Mutating a minibinder against a Peptoniphilus esterase domain

A surface that mixes greasy and charged side chains poses a chemical problem: a binder gains by covering the hydrocarbon, but pays for any charge it strips of water and leaves unpaired. The site on this SGNH hydrolase-type esterase domain-containing protein from Peptoniphilus was such a surface, with largely helical structure presenting aliphatic and aromatic groups beside glutamates and lysine.

Target sequence: MGKIVVNIVGDSIVNGNSFSKIESDKILFNNFGVNGEMSSNVLYRIDSLLDCDLLVLFYGLNDFLNGMSVDYVVENTEKILQKSKSKVLLCIPQMVNTKELRFIFNPEGINRKLEKLYDEYIKLNFNNFKILNFYYLLKEVELFDGIHPNEKTHEDMKKVFLEFLEVNYGFYK

Starting binder, 70 residues long: SALAELEEEGAAASEGGFADPIYFLEAYRKGVEEGLLSEEERKRAYEIADRYFPKDARERLKRVMRRIEQ

Every structure and binding outcome here was computed, and none was measured. Each candidate was compared with the parent sequence, meaning the best design up to that point. Mutations always refer to the binder.

Candidate 1. Arg29Lys with Leu61Val, within the binder's contact region, was predicted to strongly disfavor binding. In helix 2, Arg29 had formed a salt bridge with target Glu163 while lying against the like-charged Lys159; in helix 4, Leu61 had touched target Val167. Both replacements were shorter and may have fallen out of reach, but no reliable complex emerged to separate their effects.

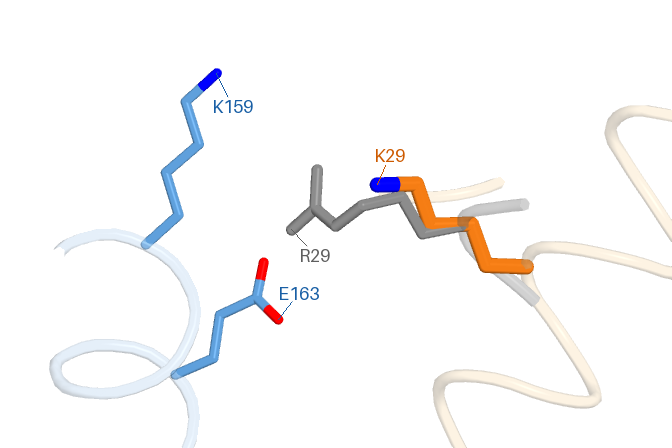
Arg29Lys near target Lys159 and Glu163, with the old side chain gray, the new one orange and target residues blue. Here and below, any dashes link polar atoms that lie close in one sampled model; only those that persist from model to model count as bonds in the text.

Candidate 2. In the event of Phe18Leu, predicted affinity stayed put. The loop phenylalanine had rested on target Ile122, and leucine reached Phe129 and Ile131 as well. This hydrophobic patch apparently accepted either side chain. The extra contacts brought no clear gain, so the parent sequence was kept.

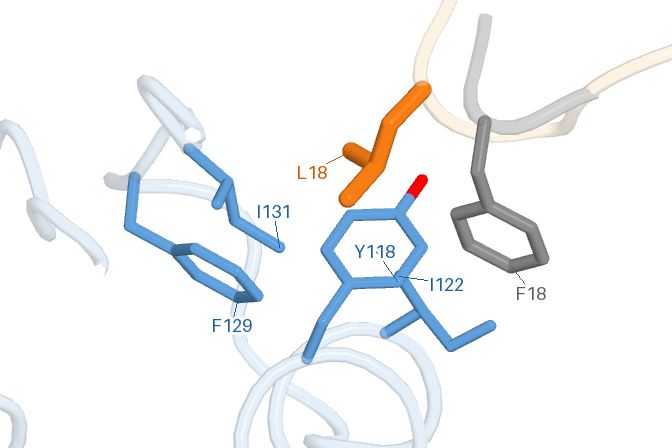
Phe18Leu with target Tyr118, Ile122, Phe129 and Ile131.

Candidate 3. Asp20Ile gave a far worse binder in the prediction. Asp20, in the loop before helix 2, had lain against target Phe164 and hydrogen-bonded to Asn168. An isoleucine side chain cannot make that bond, which may explain why the binder no longer found a convincing placement.

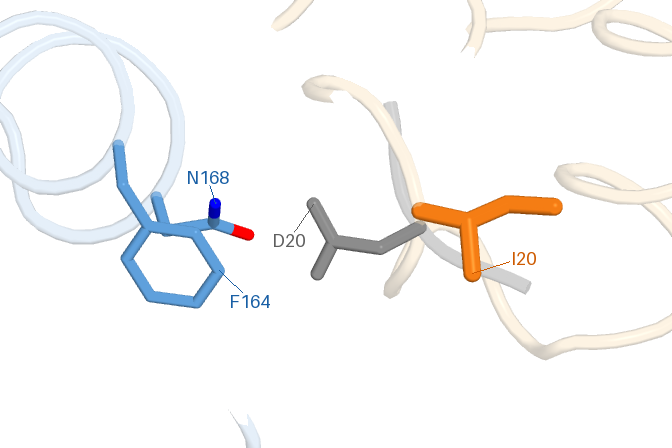
Asp20Ile laid onto the parent's pose, beside target Phe164 and Asn168.

Candidate 4. With Arg29Asp in place, modelled binding fell steeply, and the docking became uncertain. An acid might have suited target Lys159, but it also gave up the salt bridge and could repel Glu163. Pairing with that glutamate seemed to matter more than relieving repulsion from the lysine.

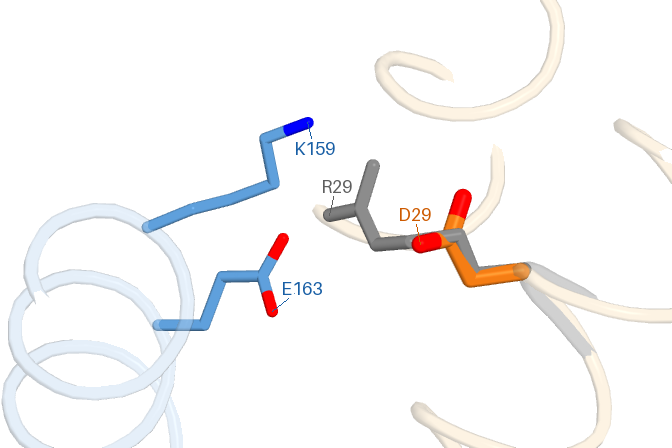
Arg29Asp laid onto the parent's pose, near target Lys159 and Glu163.

Candidate 5. The Arg60Met variant was expected to bind much less tightly than the parent sequence. From helix 4, Arg60 had hydrogen-bonded to the backbone of target Glu166 and Val167 and leaned on Val167 and Gly170. Methionine offered a long chain but no hydrogen-bond donor, perhaps a poor match for that backbone. No dependable pose was found.

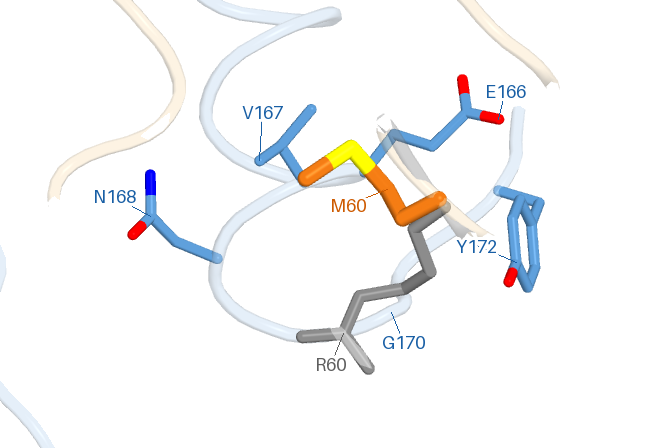
Arg60Met laid onto the parent's pose, by target Glu166, Val167 and Gly170.

Candidate 6. The Ile22Tyr and Tyr23Phe variant's predicted engagement with the target faded sharply, leaving its position unresolved. In helix 2, Ile22 had nestled among target Leu137, Glu163 and Phe164, while Tyr23 had covered Tyr136 and Leu137. A ring at position 22 may have been too bulky, although the hydroxyl at 23 was lost at the same time.

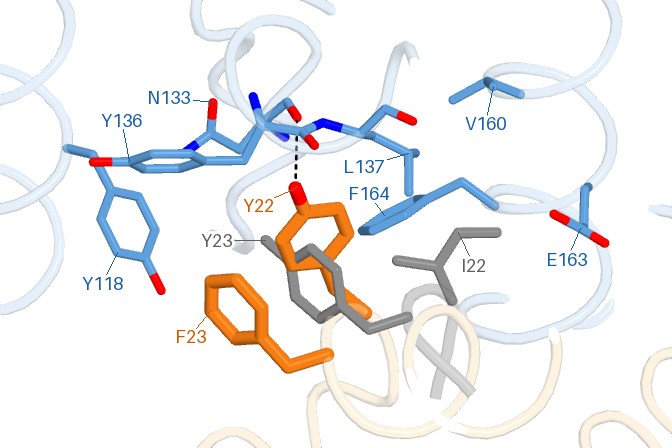
Ile22Tyr and Tyr23Phe among target Tyr136, Leu137, Glu163 and Phe164.

Candidate 7. Arg60Asn was predicted to favor binding, and it became the parent sequence. Asparagine only grazed target Glu166, Val167 and Gly170, without arginine's backbone hydrogen bonds. Elsewhere, binder Glu26 drew away from target Leu137, and binder Arg29 from Lys159. These losses did not explain the gain, though a compact polar group may have fitted here more easily than a long one.

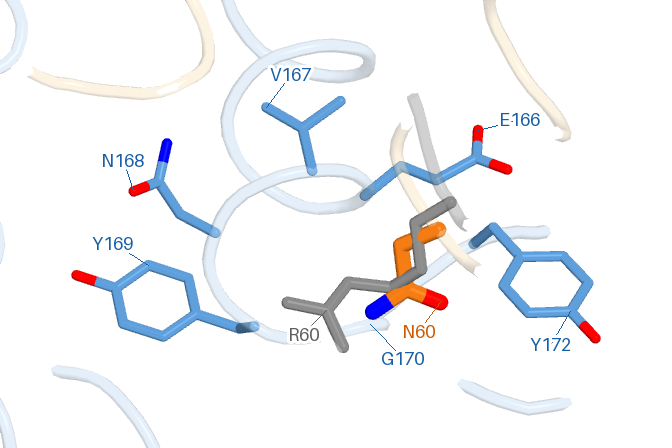
Arg60Asn with target Glu166, Val167 and Gly170.

Candidate 8. When Arg29His and Ala57Asp were introduced, computed affinity decreased greatly, and no trustworthy complex formed. Histidine, shorter and mostly uncharged, was unlikely to preserve the salt bridge to target Glu163. Ala57 in helix 4 had made no lasting target contact, but an aspartate there could also have contributed.

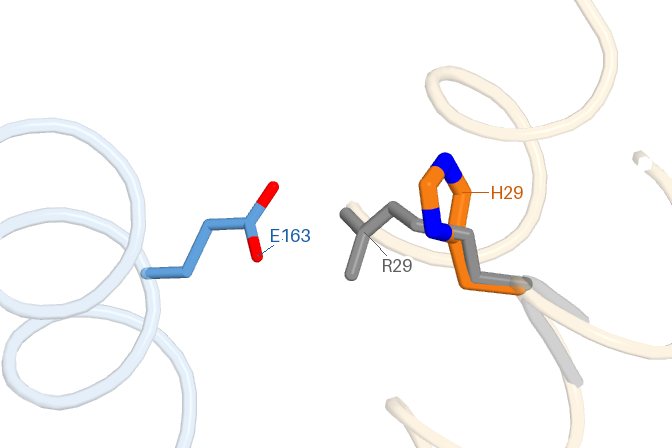
Arg29His laid onto the parent's pose, near target Glu163.

Candidate 9. Pro21Arg with Arg63Lys made a much worse binder, by prediction, with no settled pose. Pro21, at the start of helix 2, had sat on target Val167, while Arg63 in helix 4 had paired with Glu166 and lain against Tyr172. Either a large charged group beside the valine or the loss of arginine's flat guanidinium could have been responsible.

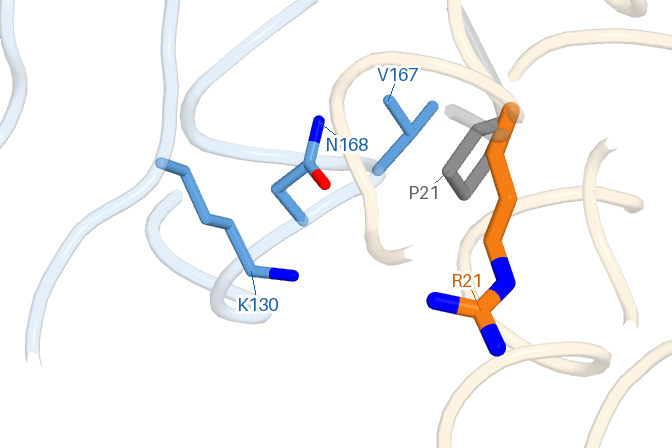
Pro21Arg laid onto the parent's pose, with target Lys130, Val167 and Asn168.

Candidate 10. With Pro21Phe and Arg63Trp in place, predicted binding fell far, and the binder's placement was unclear. Phenylalanine was much larger than the proline that had met target Val167. Tryptophan might have stacked on target Tyr172, but could not form a salt bridge with Glu166. The two effects could not be separated.

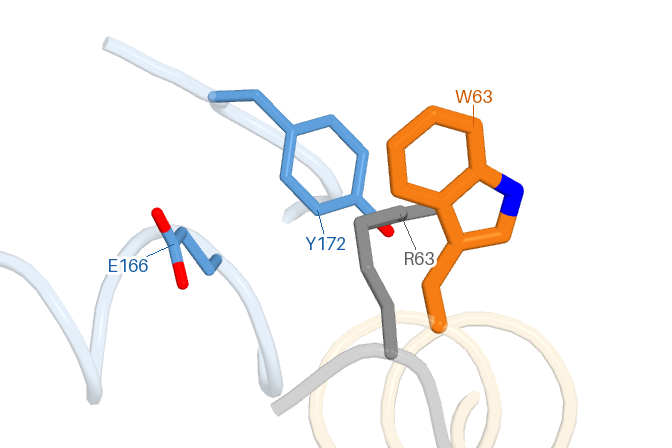
Arg63Trp beside target Glu166 and Tyr172.

Candidate 11. The Tyr23Phe variant was expected to bind less tightly than the parent sequence. Its ring still covered target Tyr136 and Leu137, but binder Asp20 lost touch with target Phe164 while binder Asn60 gained contact with Val167. The hydroxyl may have helped position the binder, although no hydrogen bond from it had been seen.

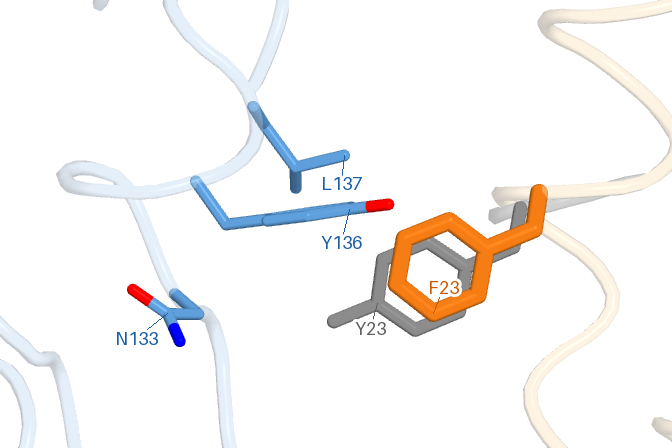
Tyr23Phe with target Asn133, Tyr136 and Leu137.

Candidate 12. The Leu25His and Arg63Ser variant's modelled engagement weakened greatly, and no credible arrangement remained. Leu25 in helix 2 had rested against target Glu163, and histidine put a polar ring in its place. Serine was uncharged and too short to replace arginine against target Glu166 and Tyr172. Either change could have caused the decline.

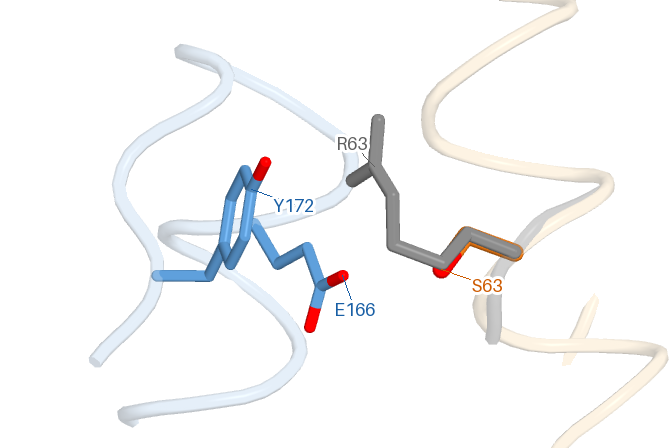
Arg63Ser laid onto the parent's pose, near target Glu166 and Tyr172.

Candidate 13. Ala57Val had a roughly neutral influence on predicted binding. Valine just brushed target Val167, with which alanine had made no steady contact. Binder Asn60 and Leu61 also settled against Val167, and binder Glu26 against target Leu137. The added packing brought no evident benefit, and the mutation was not adopted.

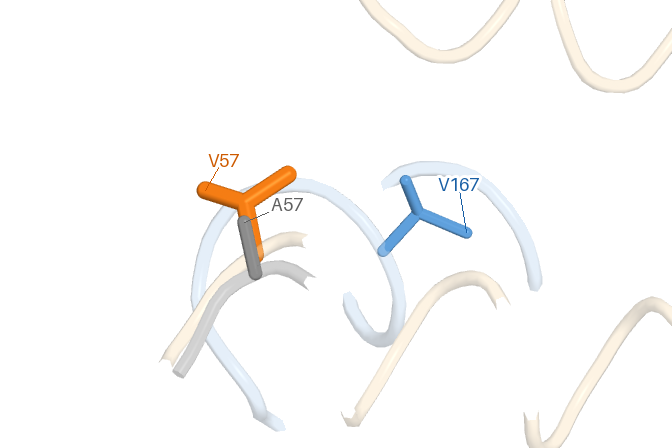
Ala57Val next to target Val167.

Candidate 14. In the event of Pro21Val, expected affinity decreased sharply, with no well-defined complex. Valine was similar in size to proline and could in principle have met target Val167. The result suggested that proline's ring mattered, perhaps because it restrained the backbone where the loop entered helix 2.

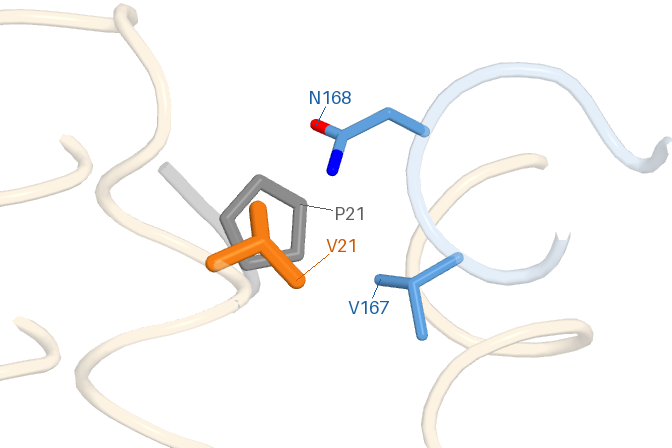
Pro21Val with target Val167 and Asn168.

Candidate 15. Leu25Val with Ala57Val yielded a better predicted binder, and both mutations were carried forward. Val25 kept leucine's contact with target Glu163, and Val57 again only skimmed Val167. Since Ala57Val alone had been neutral, the gain probably came from the smaller side chain at 25 or from the combination. The contacts gave no clear reason.

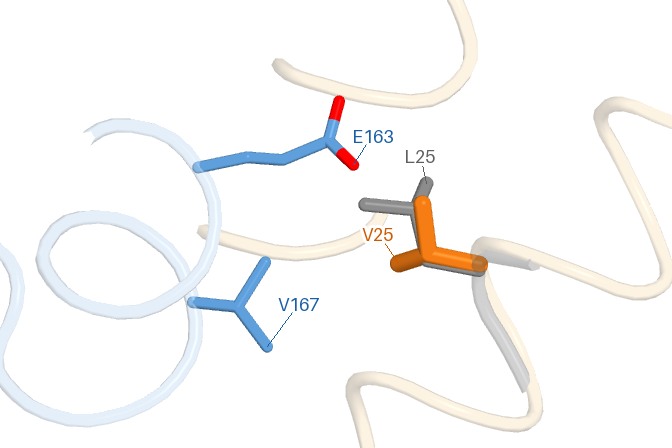
Leu25Val with target Glu163 and Val167.

Candidate 16. With Asn60Gln in place, computed binding fell heavily, and the pose became unreliable. In the current parent sequence, Asn60 had hydrogen-bonded to the backbone of target Glu166 and lain against Glu166 and Val167. Glutamine carried the same amide one carbon farther out, so the position of that group probably mattered as much as its chemistry.

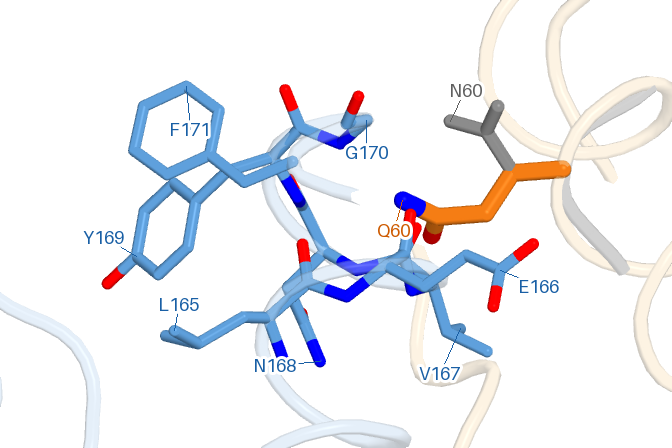
Asn60Gln laid onto the parent's pose, by target Glu166, Val167 and Gly170.

Candidate 17. The Tyr23Asn and Glu33Arg variant was predicted to bind far less tightly than the parent sequence. Asn23 lost the ring's contact with target Tyr136 and scarcely reached Leu137. In helix 2, Glu33 had lightly touched target Lys139, whereas arginine made no stable contact and could have been repelled. A new hydrogen bond from binder Asn60 to the target's Val167 backbone did not compensate. Lost aromatic packing was a plausible cause, but was not isolated.

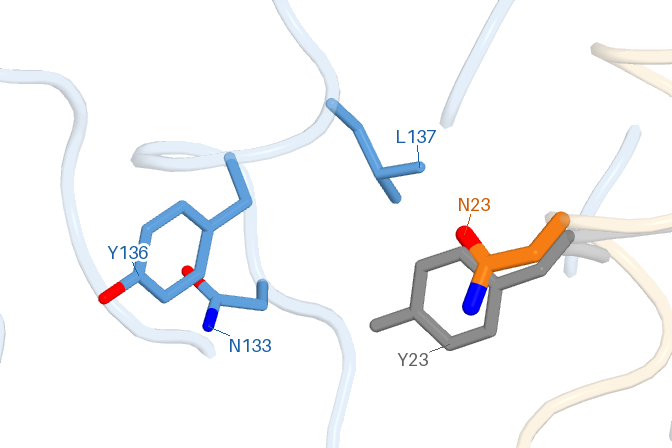
Tyr23Asn with target Asn133, Tyr136 and Leu137.

Candidate 18. The Glu26Ser variant's predicted engagement with the target intensified, and the mutation was kept. In helix 2, Glu26 had held its negative charge close to target Glu163. Serine removed that charge and only grazed target Leu137, while binder Arg29 regained contact with target Lys159. Relief of repulsion was the likeliest explanation.

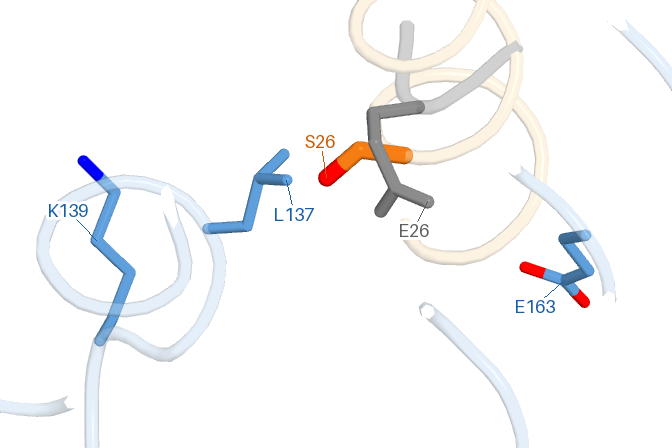
Glu26Ser with target Leu137, Lys139 and Glu163.

This last candidate was the best overall. It carried Leu25Val, Glu26Ser, Ala57Val and Arg60Asn, had a confidently modelled interface, and was predicted to bind far better than the starting design.

Final binder: SALAELEEEGAAASEGGFADPIYFVSAYRKGVEEGLLSEEERKRAYEIADRYFPKDVRENLKRVMRRIEQ

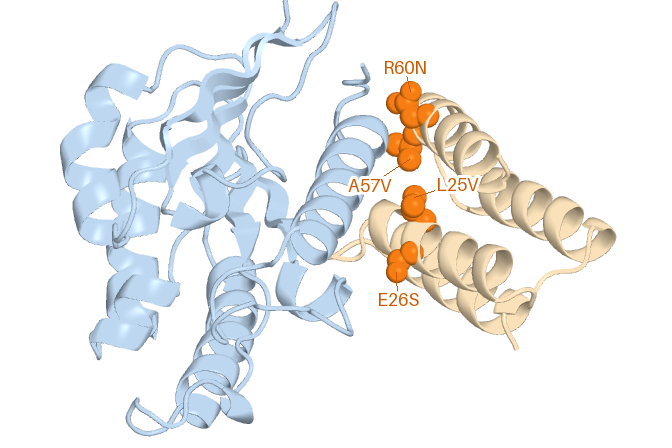
The final complex, with the target pale blue, the binder pale orange and side chains that differ from the start as orange spheres.

On the target's hydrophobic surface, the predictions favored a binder with phenylalanine or leucine at 18 against Ile122, Phe129 and Ile131, proline at 21 on Val167, and tyrosine at 23 over Tyr136 and Leu137. Binder Ile22 sat among target Leu137, Glu163 and Phe164, and binder Val64 against Glu163, Glu166 and Val167, though neither was tested alone. Small valines at 25 and 57 were favored as a pair.

For the polar groups, the predictions favored aspartate at 20 for target Asn168, a short asparagine at 60 for the Glu166 backbone, and a small neutral residue at 26. Binder Arg29 paired with target Glu163, and binder Arg63 and Arg67 with Glu166; Arg63 was changed only alongside other mutations, and Arg67 never. The changes to avoid, according to the predictions, were placing an acid near target Glu163, giving up those salt bridges, replacing binder Asp20, Pro21 or Tyr23, and putting methionine or glutamine at 60.